# Side-chain replacements in a minibinder against ribonuclease VapC

The binder covers a largely helical surface of ribonuclease VapC from Halobacteria, where aromatic and aliphatic side chains lie among arginines and acidic residues. All structures and binding outcomes described here come from computation, and none has been measured.

Target sequence: MIFVDSWVWIEFFAADDRWRDAEAVLERIPERGGVVATTVLMEVRYRIGEKFDAERAERVVGTIQRFEELEVVPITADAALTAARLREKYYQRGERELSYADAIHLALAMMTGCETLFSGDPDFEGLDEIETEVI

Starting design, 85 residues: MSREELLREFFRELAEAMKGVESEEDMRVLAREVKRFARENGMSLKEVVDAMMNYISKAPWSEALLVIRLVGFILFKGGYDEEEQ

This is the structural model for those sequences.
Amino acid sequence: MIFVDSWVWIEFFAADDRWRDAEAVLERIPERGGVVATTVLMEVRYRIGEKFDAERAERVVGTIQRFEELEVVPITADAALTAARLREKYYQRGERELSYADAIHLALAMMTGCETLFSGDPDFEGLDEIETEVI
Amino acid sequence: MSREELLREFFRELAEAMKGVESEEDMRVLAREVKRFARENGMSLKEVVDAMMNYISKAPWSEALLVIRLVGFILFKGGYDEEEQ
Repeated sequence: MIFVDSWVWIEFFAADDRWRDAEAVLERIPERGGVVATTVLMEVRYRIGEKFDAERAERVVGTIQRFEELEVVPITADAALTAARLREKYYQRGERELSYADAIHLALAMMTGCETLFSGDPDFEGLDEIETEVI
Repeated sequence: MSREELLREFFRELAEAMKGVESEEDMRVLAREVKRFARENGMSLKEVVDAMMNYISKAPWSEALLVIRLVGFILFKGGYDEEEQ
């Protein structure tokens, strides 16, 4: 399975420059299985809503949730506590500013057995716990 | 032909046309085709976009992604706001 970060979804829907790179990640989902966290939905909703409006943001989030090939996973207590430990390990102000949401995504990618986490955020580079592909 | 059948046929044609998109101008041509279809069938652009998003659940993955990309283009670059004035 692969974990698909909010950056990939936002780039695919709303940006022109790298949507083909995002598409290439998404095309792997039928063969490998895809995972998104409910926090990915939150980030997509927020960022599209902030830049454009709530209606467009809700349409994008609704589209993501229609894909049967995607597993949308909730945040469990175990995931939250794992995320806390990961953020403790990796967060460095001015170097790797791994957000709470990013730490949750990393934890869920690990706990669901994802082989790779795909993102455009360099904060995911060089992690011990999972293979990451920063696009 | 029912409206549902017309929509399904049109969206299949759009998905096929998306395979040949190489530029933003190609996307603008397809966005204009969506707007023309809406006018010709007495639908708002919003209604057609909603129908495109419903097509996704019934299409093969690669076709669904292509239709979704065109939806994104219409929503964010293809004059969606202009049609709502």

The binder meets this surface mainly through helices 3 and 4. On helix 4, W61, L65, I68 and F76 lie along a nonpolar stretch that includes target F12, F13, L26, F52 and F67. On helix 3, K46 and D50 form salt bridges with target E55 and R59, respectively. Each candidate is made from, and compared with, the best design so far, called the working design. Replacements always refer to binder residues.

## W61Y

W61Y, in helix 4, leaves predicted binding about the same. Like tryptophan, tyrosine hydrogen-bonds to the backbone of target L26 and rests against I29, P30, F67 and E69, although it loses the packing against L26. An aromatic ring bearing a hydrogen-bond donor appears to suit this site in either form. The working design keeps W61.

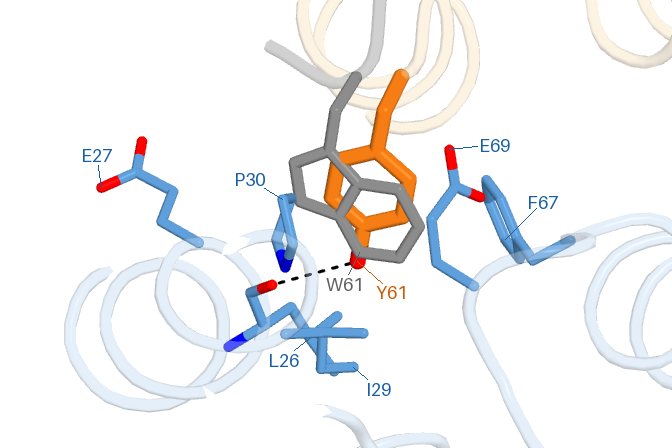
W61Y beside target L26, I29, P30, F67 and E69, with the old side chain in gray, the new one in orange and target residues in blue. Here and below, any dashes link polar atoms that lie close in one sampled model; the text follows the consensus of the predictions, so the two can differ.

## V49Q

The V49Q candidate is a poorer predicted binder. V49, in helix 3, only grazes target R59, and with glutamine there the model cannot place the binder reliably. So slight a contact does not explain the loss, though a longer, polar side chain might disturb the binder's own packing.

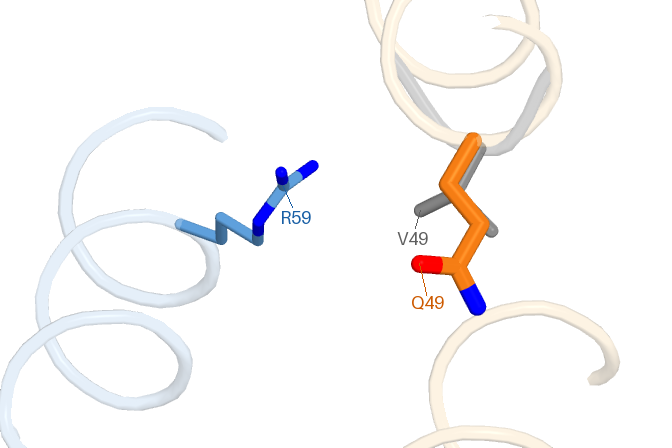
V49Q near target R59, with the candidate laid onto the earlier design's pose.

## S62L/L65I/F76H

Together, S62L/L65I/F76H are predicted to impair binding severely. All lie in helix 4, where S62 scarcely reaches target E27, L65 lies against target F12, L26 and E27, and F76 fills a pocket formed by target F13, A14, I48, F52, R56 and V60. The candidate has no dependable bound arrangement. The more polar histidine may suit that pocket poorly, and isoleucine may fit differently from leucine, but the effects cannot be separated.

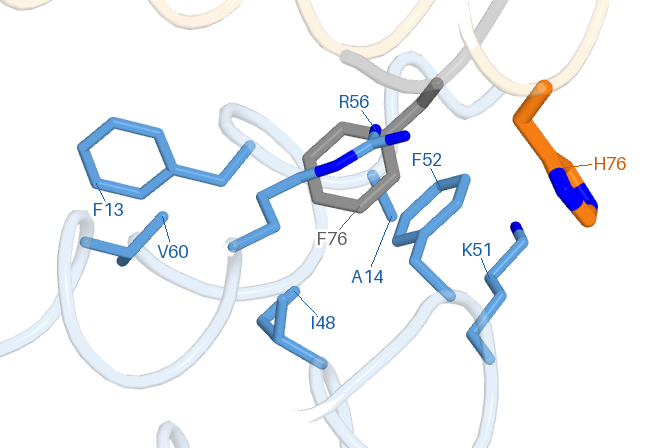
F76H among target F13, A14, I48, F52, R56 and V60.

## V21I

With V21I, the design is about as likely to bind as before, by the model. This loop position only brushes target R20 with either side chain, so the extra carbon seems to find nothing useful to cover. V21 stays.

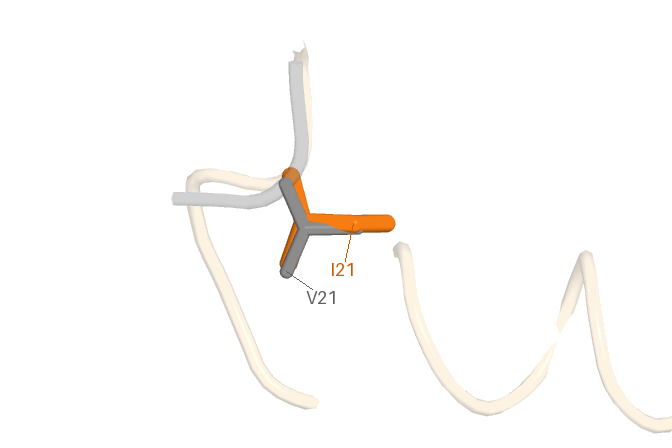
V21I, with no target residue close enough to be drawn.

## E22D/M53N/F76E

E22D/M53N/F76E gives a far poorer predicted binder. In the working design, loop residue E22 is marginal to target R20, M53 in helix 3 leans on target R59, and F76 occupies its pocket. The candidate's placement is too uncertain for new contacts to be read. Burying a carboxylate among nonpolar side chains is generally costly, which makes F76E a plausible cause, though shortening M53 may also contribute.

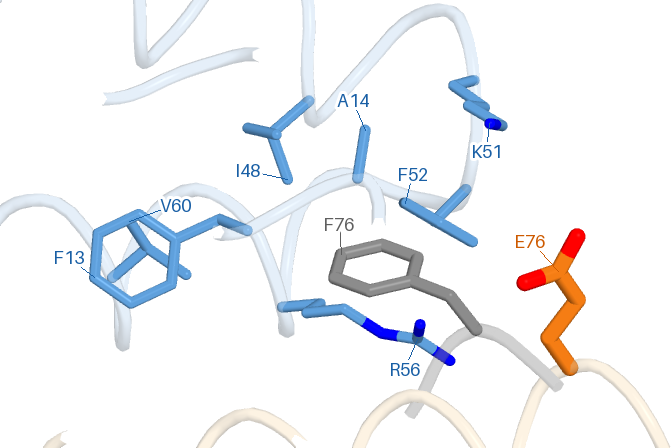
F76E among target F13, A14, I48, F52, R56 and V60.

## S62Q

S62Q makes no appreciable difference to predicted binding. Serine at this helix 4 position barely meets target E27, and the longer glutamine finds no lasting partner. Elsewhere, binder K77 trades its salt bridge with target D16 for a hydrogen bond to the backbone of target A15. The replacement is not carried forward.

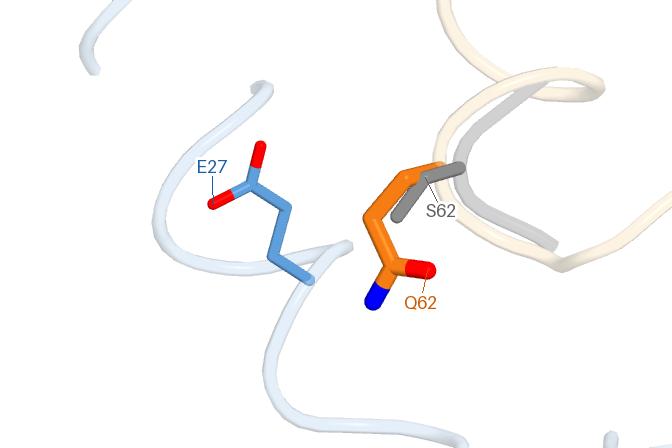
S62Q beside target E27.

## E22R

The charge reversal E22R is predicted neither to improve nor to impair binding. Glutamate lies at the fringe of target R20, while arginine makes no steady contact, suggesting that charge matters little at this loop position. A hydrogen bond appears between binder Y80 and target R59, but the starting sequence remains the working design.

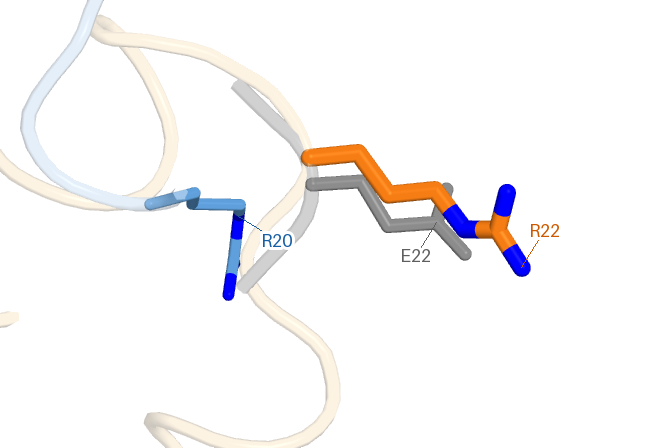
E22R near target R20.

## I68A

I68A makes the design far more likely to bind, by the model. Isoleucine in the middle of helix 4 presses against target F12, F13, T63 and F67. Alanine gives up T63 but still touches the phenylalanines. Helix 3 also gains contacts, with binder M53 reaching target G62 and R66, and binder S57 reaching R66 as well.

A reasonable inference is that isoleucine is too bulky for this aromatic patch, and that a methyl group lets the neighbouring helix settle closer. This candidate becomes the working design.

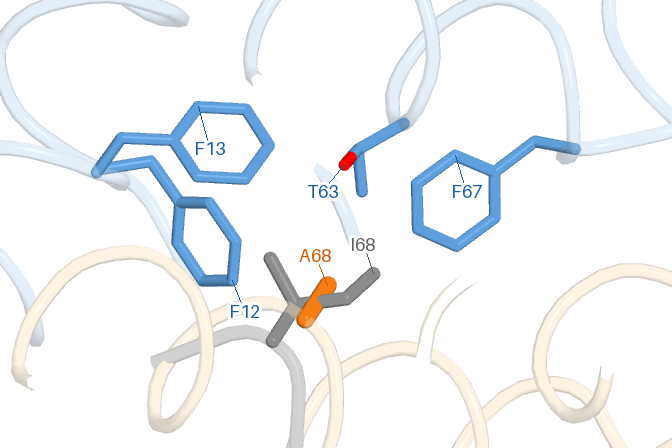
I68A against target F12, F13, T63 and F67.

## G72L

G72L, one turn further along helix 4, is predicted to impair binding. Glycine hardly touches target F13, whereas leucine contacts F13, R59, V60 and T63. On helix 3, however, K46 loses its salt bridge to target E55, M53 its packing against target G62, and N54 its hydrogen bond to target R66. The leucine may act as a wedge, gaining local contact at the expense of the wider fit. G72 is retained.

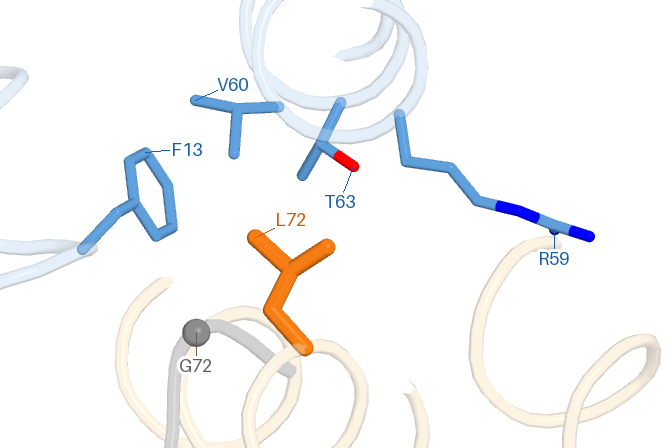
G72L against target F13, R59, V60 and T63.

## S57G

The S57G candidate is a comparable predicted binder to the working design. Serine in helix 3 rests on target R66 and E68, which glycine only skims, and binder W61 and S62 lose their contacts with target E27. These interactions appear dispensable, but removing them brings no gain, so S57 stays.

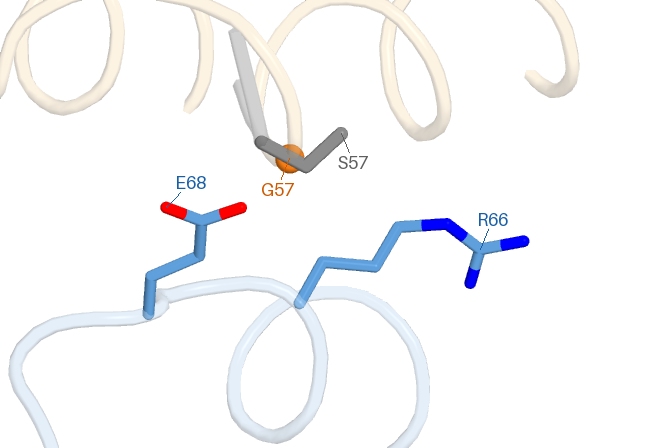
S57G beside target R66 and E68.

## K46R/I56G/L65E

By the model, K46R/I56G/L65E is far less likely to bind. Arginine at position 46 keeps the salt bridge with target E55 but approaches the positive target R59. Glycine at 56 removes the packing against target R66 and F67. L65 covers target F12, E23, L26, E27 and F67, whereas glutamate packs only against E23 and sits near the negative charges of both E23 and E27. Lost nonpolar contact and charge repulsion probably both contribute, in unknown shares.

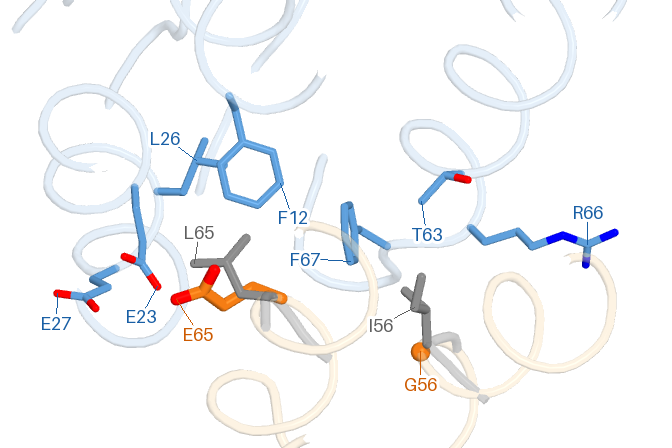
L65E and I56G with target F12, E23, L26, E27, R66 and F67.

## R69K/Y80Q/D81E

R69K/Y80Q/D81E yields a poorer predicted binder. R69, in helix 4, hydrogen-bonds to the backbone of target F12, F13 and A15. Lysine preserves the packing against target F12 and W19 but misses the bond to F13. In the binder's terminal loop, Y80Q loses packing against target E55 and R59 and a hydrogen bond to the latter, while D81E loses the salt bridge with target R56. Conserving charge does not conserve these contacts, although no single loss can be blamed.

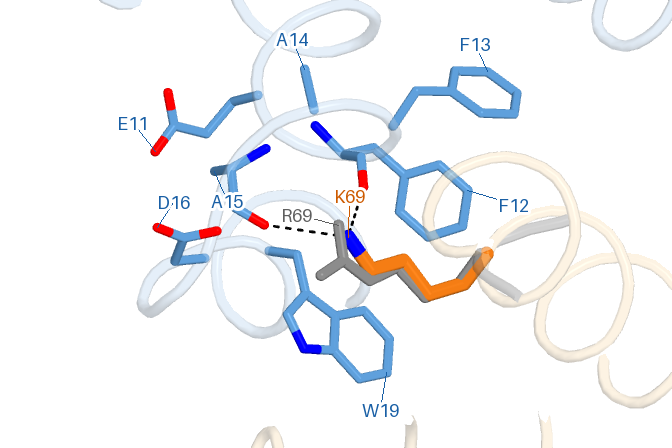
R69K beside target F12, F13, A15, D16 and W19.

## N54D

Predicted binding is essentially unchanged by N54D. The hydrogen bond from this helix 3 position to target R66 becomes a salt bridge. The added attraction may be offset by the cost of drawing water away from a charged group. The candidate is not adopted.

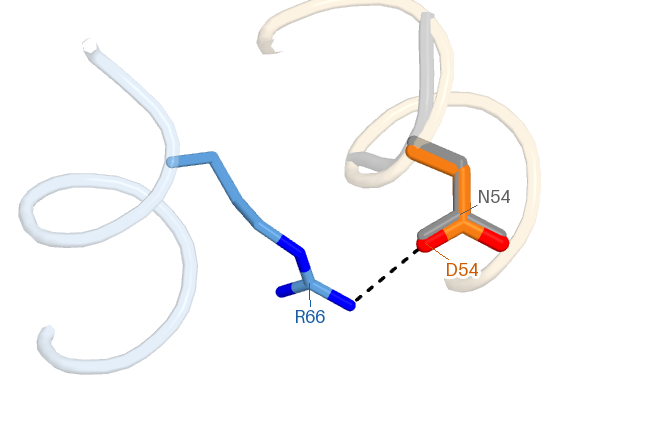
N54D beside target R66.

## M18W

M18W, in helix 1, leaves the design less likely to bind, by the model. Methionine lies just within reach of target W19 and R20, and tryptophan holds no steady contact with the target. Binder W61 and S62 lose target E27, but that also happens without penalty in S57G. The contacts therefore do not explain the result.

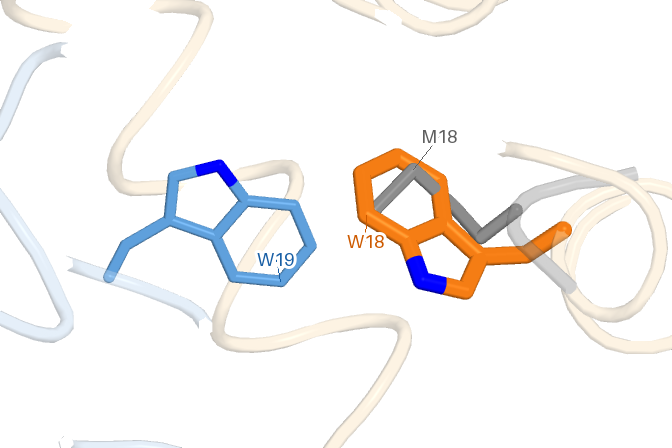
M18W near target W19.

## V21M

V21M produces neither a better nor a poorer predicted binder. In the working design, the backbone of V21 now hydrogen-bonds to target R20. With methionine, that bond passes to the backbone of binder E22, and binder R69 gains a salt bridge with target E23. The loop seems able to adjust at little cost, and V21 is kept.

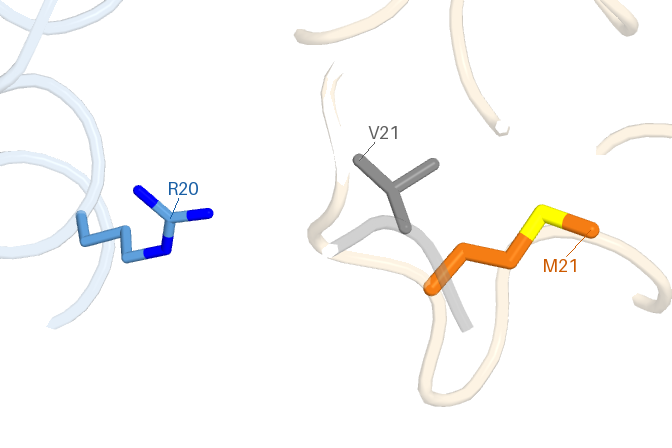
V21M near target R20.

## W61Q/L66Y/V71A

The helix 4 combination W61Q/L66Y/V71A is predicted to impair binding greatly. Glutamine at 61 still hydrogen-bonds to the backbone of target L26 and adds a bond to that of E27, but no longer packs against L26, I29, F67 or E69. Tyrosine at 66 reaches target W19, and alanine at 71 loses a faint contact with target T63. Binder M53 and S57 also part from target R66.

Since W61Y is tolerated, loss of the aromatic ring is a plausible explanation, though this candidate does not isolate it.

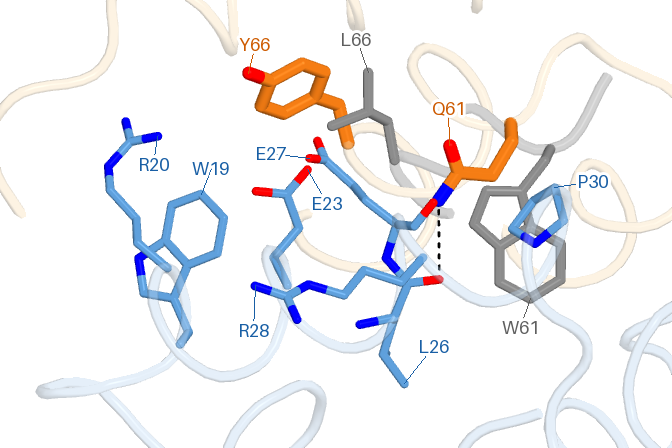
W61Q and L66Y with target W19, R20, E23, L26, E27 and P30.

## L66V

L66V has little effect on predicted binding. Leucine makes only glancing contact with target R20 and E23, and valine just reaches E23. This helix 4 position appears peripheral, unlike its neighbour L65. The working design keeps leucine.

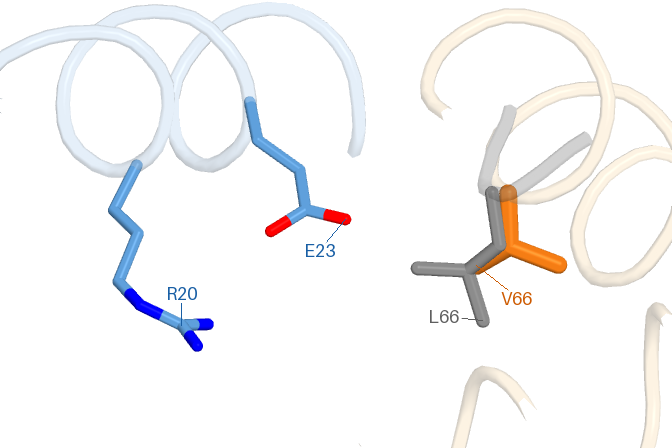
L66V near target R20 and E23.

## N54D/I56V/Y80F

The N54D/I56V/Y80F candidate is a better predicted binder. Aspartate at 54 forms a salt bridge with target R66, and the smaller valine at 56 preserves packing against target R66 and F67. Phenylalanine at 80 lacks the hydroxyl and makes no hydrogen bond to target R59, but it lies against target R56 as well as E55 and R59. These long, charged side chains offer aliphatic stems on which a ring can rest.

Because N54D alone is neutral, the gain probably involves I56V, Y80F or the combination. All three enter the working design.

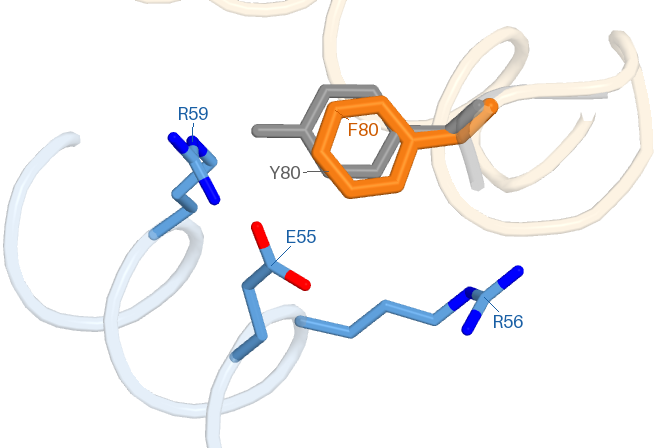
Y80F against target E55, R56 and R59.

## V21A/K46V/F76L

V21A/K46V/F76L is, by the model, about as likely to bind as the working design. Position 21 loses its backbone hydrogen bond to target R20, and position 46 its salt bridge with target E55. Leucine at 76 no longer touches target R56 but still meets F13, A14, I48, F52 and V60, suggesting that the pocket accepts an aliphatic side chain. New interactions, from binder R69 to target E23 and from binder K77 to the backbone of target A15, may offset the losses. These replacements are not kept.

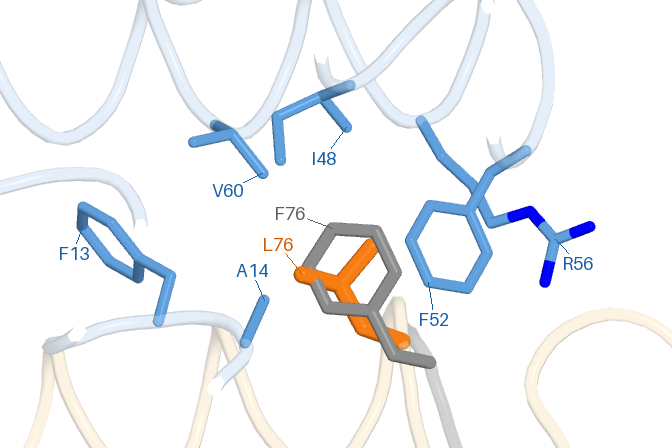
F76L among target F13, A14, I48, F52, R56 and V60.

## N54D/I56V/I68A/Y80F and the preferences of the target

The best design overall carries N54D/I56V/I68A/Y80F. It is a far better predicted binder than the starting design, and its interface is modelled with confidence.

Final sequence: MSREELLREFFRELAEAMKGVESEEDMRVLAREVKRFARENGMSLKEVVDAMMDYVSKAPWSEALLVARLVGFILFKGGFDEEEQ

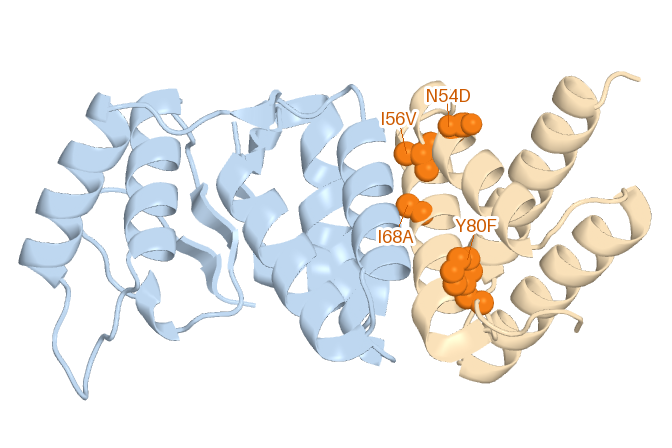
The whole final complex, with the target in pale blue, the binder in pale orange and side chains that differ from the start as orange spheres.

The predictions favor a nonpolar face on helix 4 whose side-chain sizes match the target's surface. That means an aromatic hydrogen-bond donor at binder position 61, by target L26 and P30, leucine at 65, and phenylalanine or perhaps leucine at 76, in the pocket by target I48 and F52. Between these, they favor small residues, with alanine at 68 and glycine at 72. I68A is the largest predicted gain.

Around that face, the favored design uses R69 to bond to the target's backbone, M53 and V56 to pack near target R66, and F80 to cover target E55, R56 and R59. Binder D50, D54 and D81 pair with target R59, R66 and R56, respectively, though no individual salt bridge is shown to be essential. Binder loop positions 21 and 22 appear permissive.

The predictions disfavor added bulk at binder positions 18, 68 and 72, and glutamine at 49. On the less direct evidence of combined replacements, they also argue against removing the side chain at 56, placing a negative charge at 65 beside target E23 and E27, or exchanging the rings at 61 and 76 for strongly polar side chains.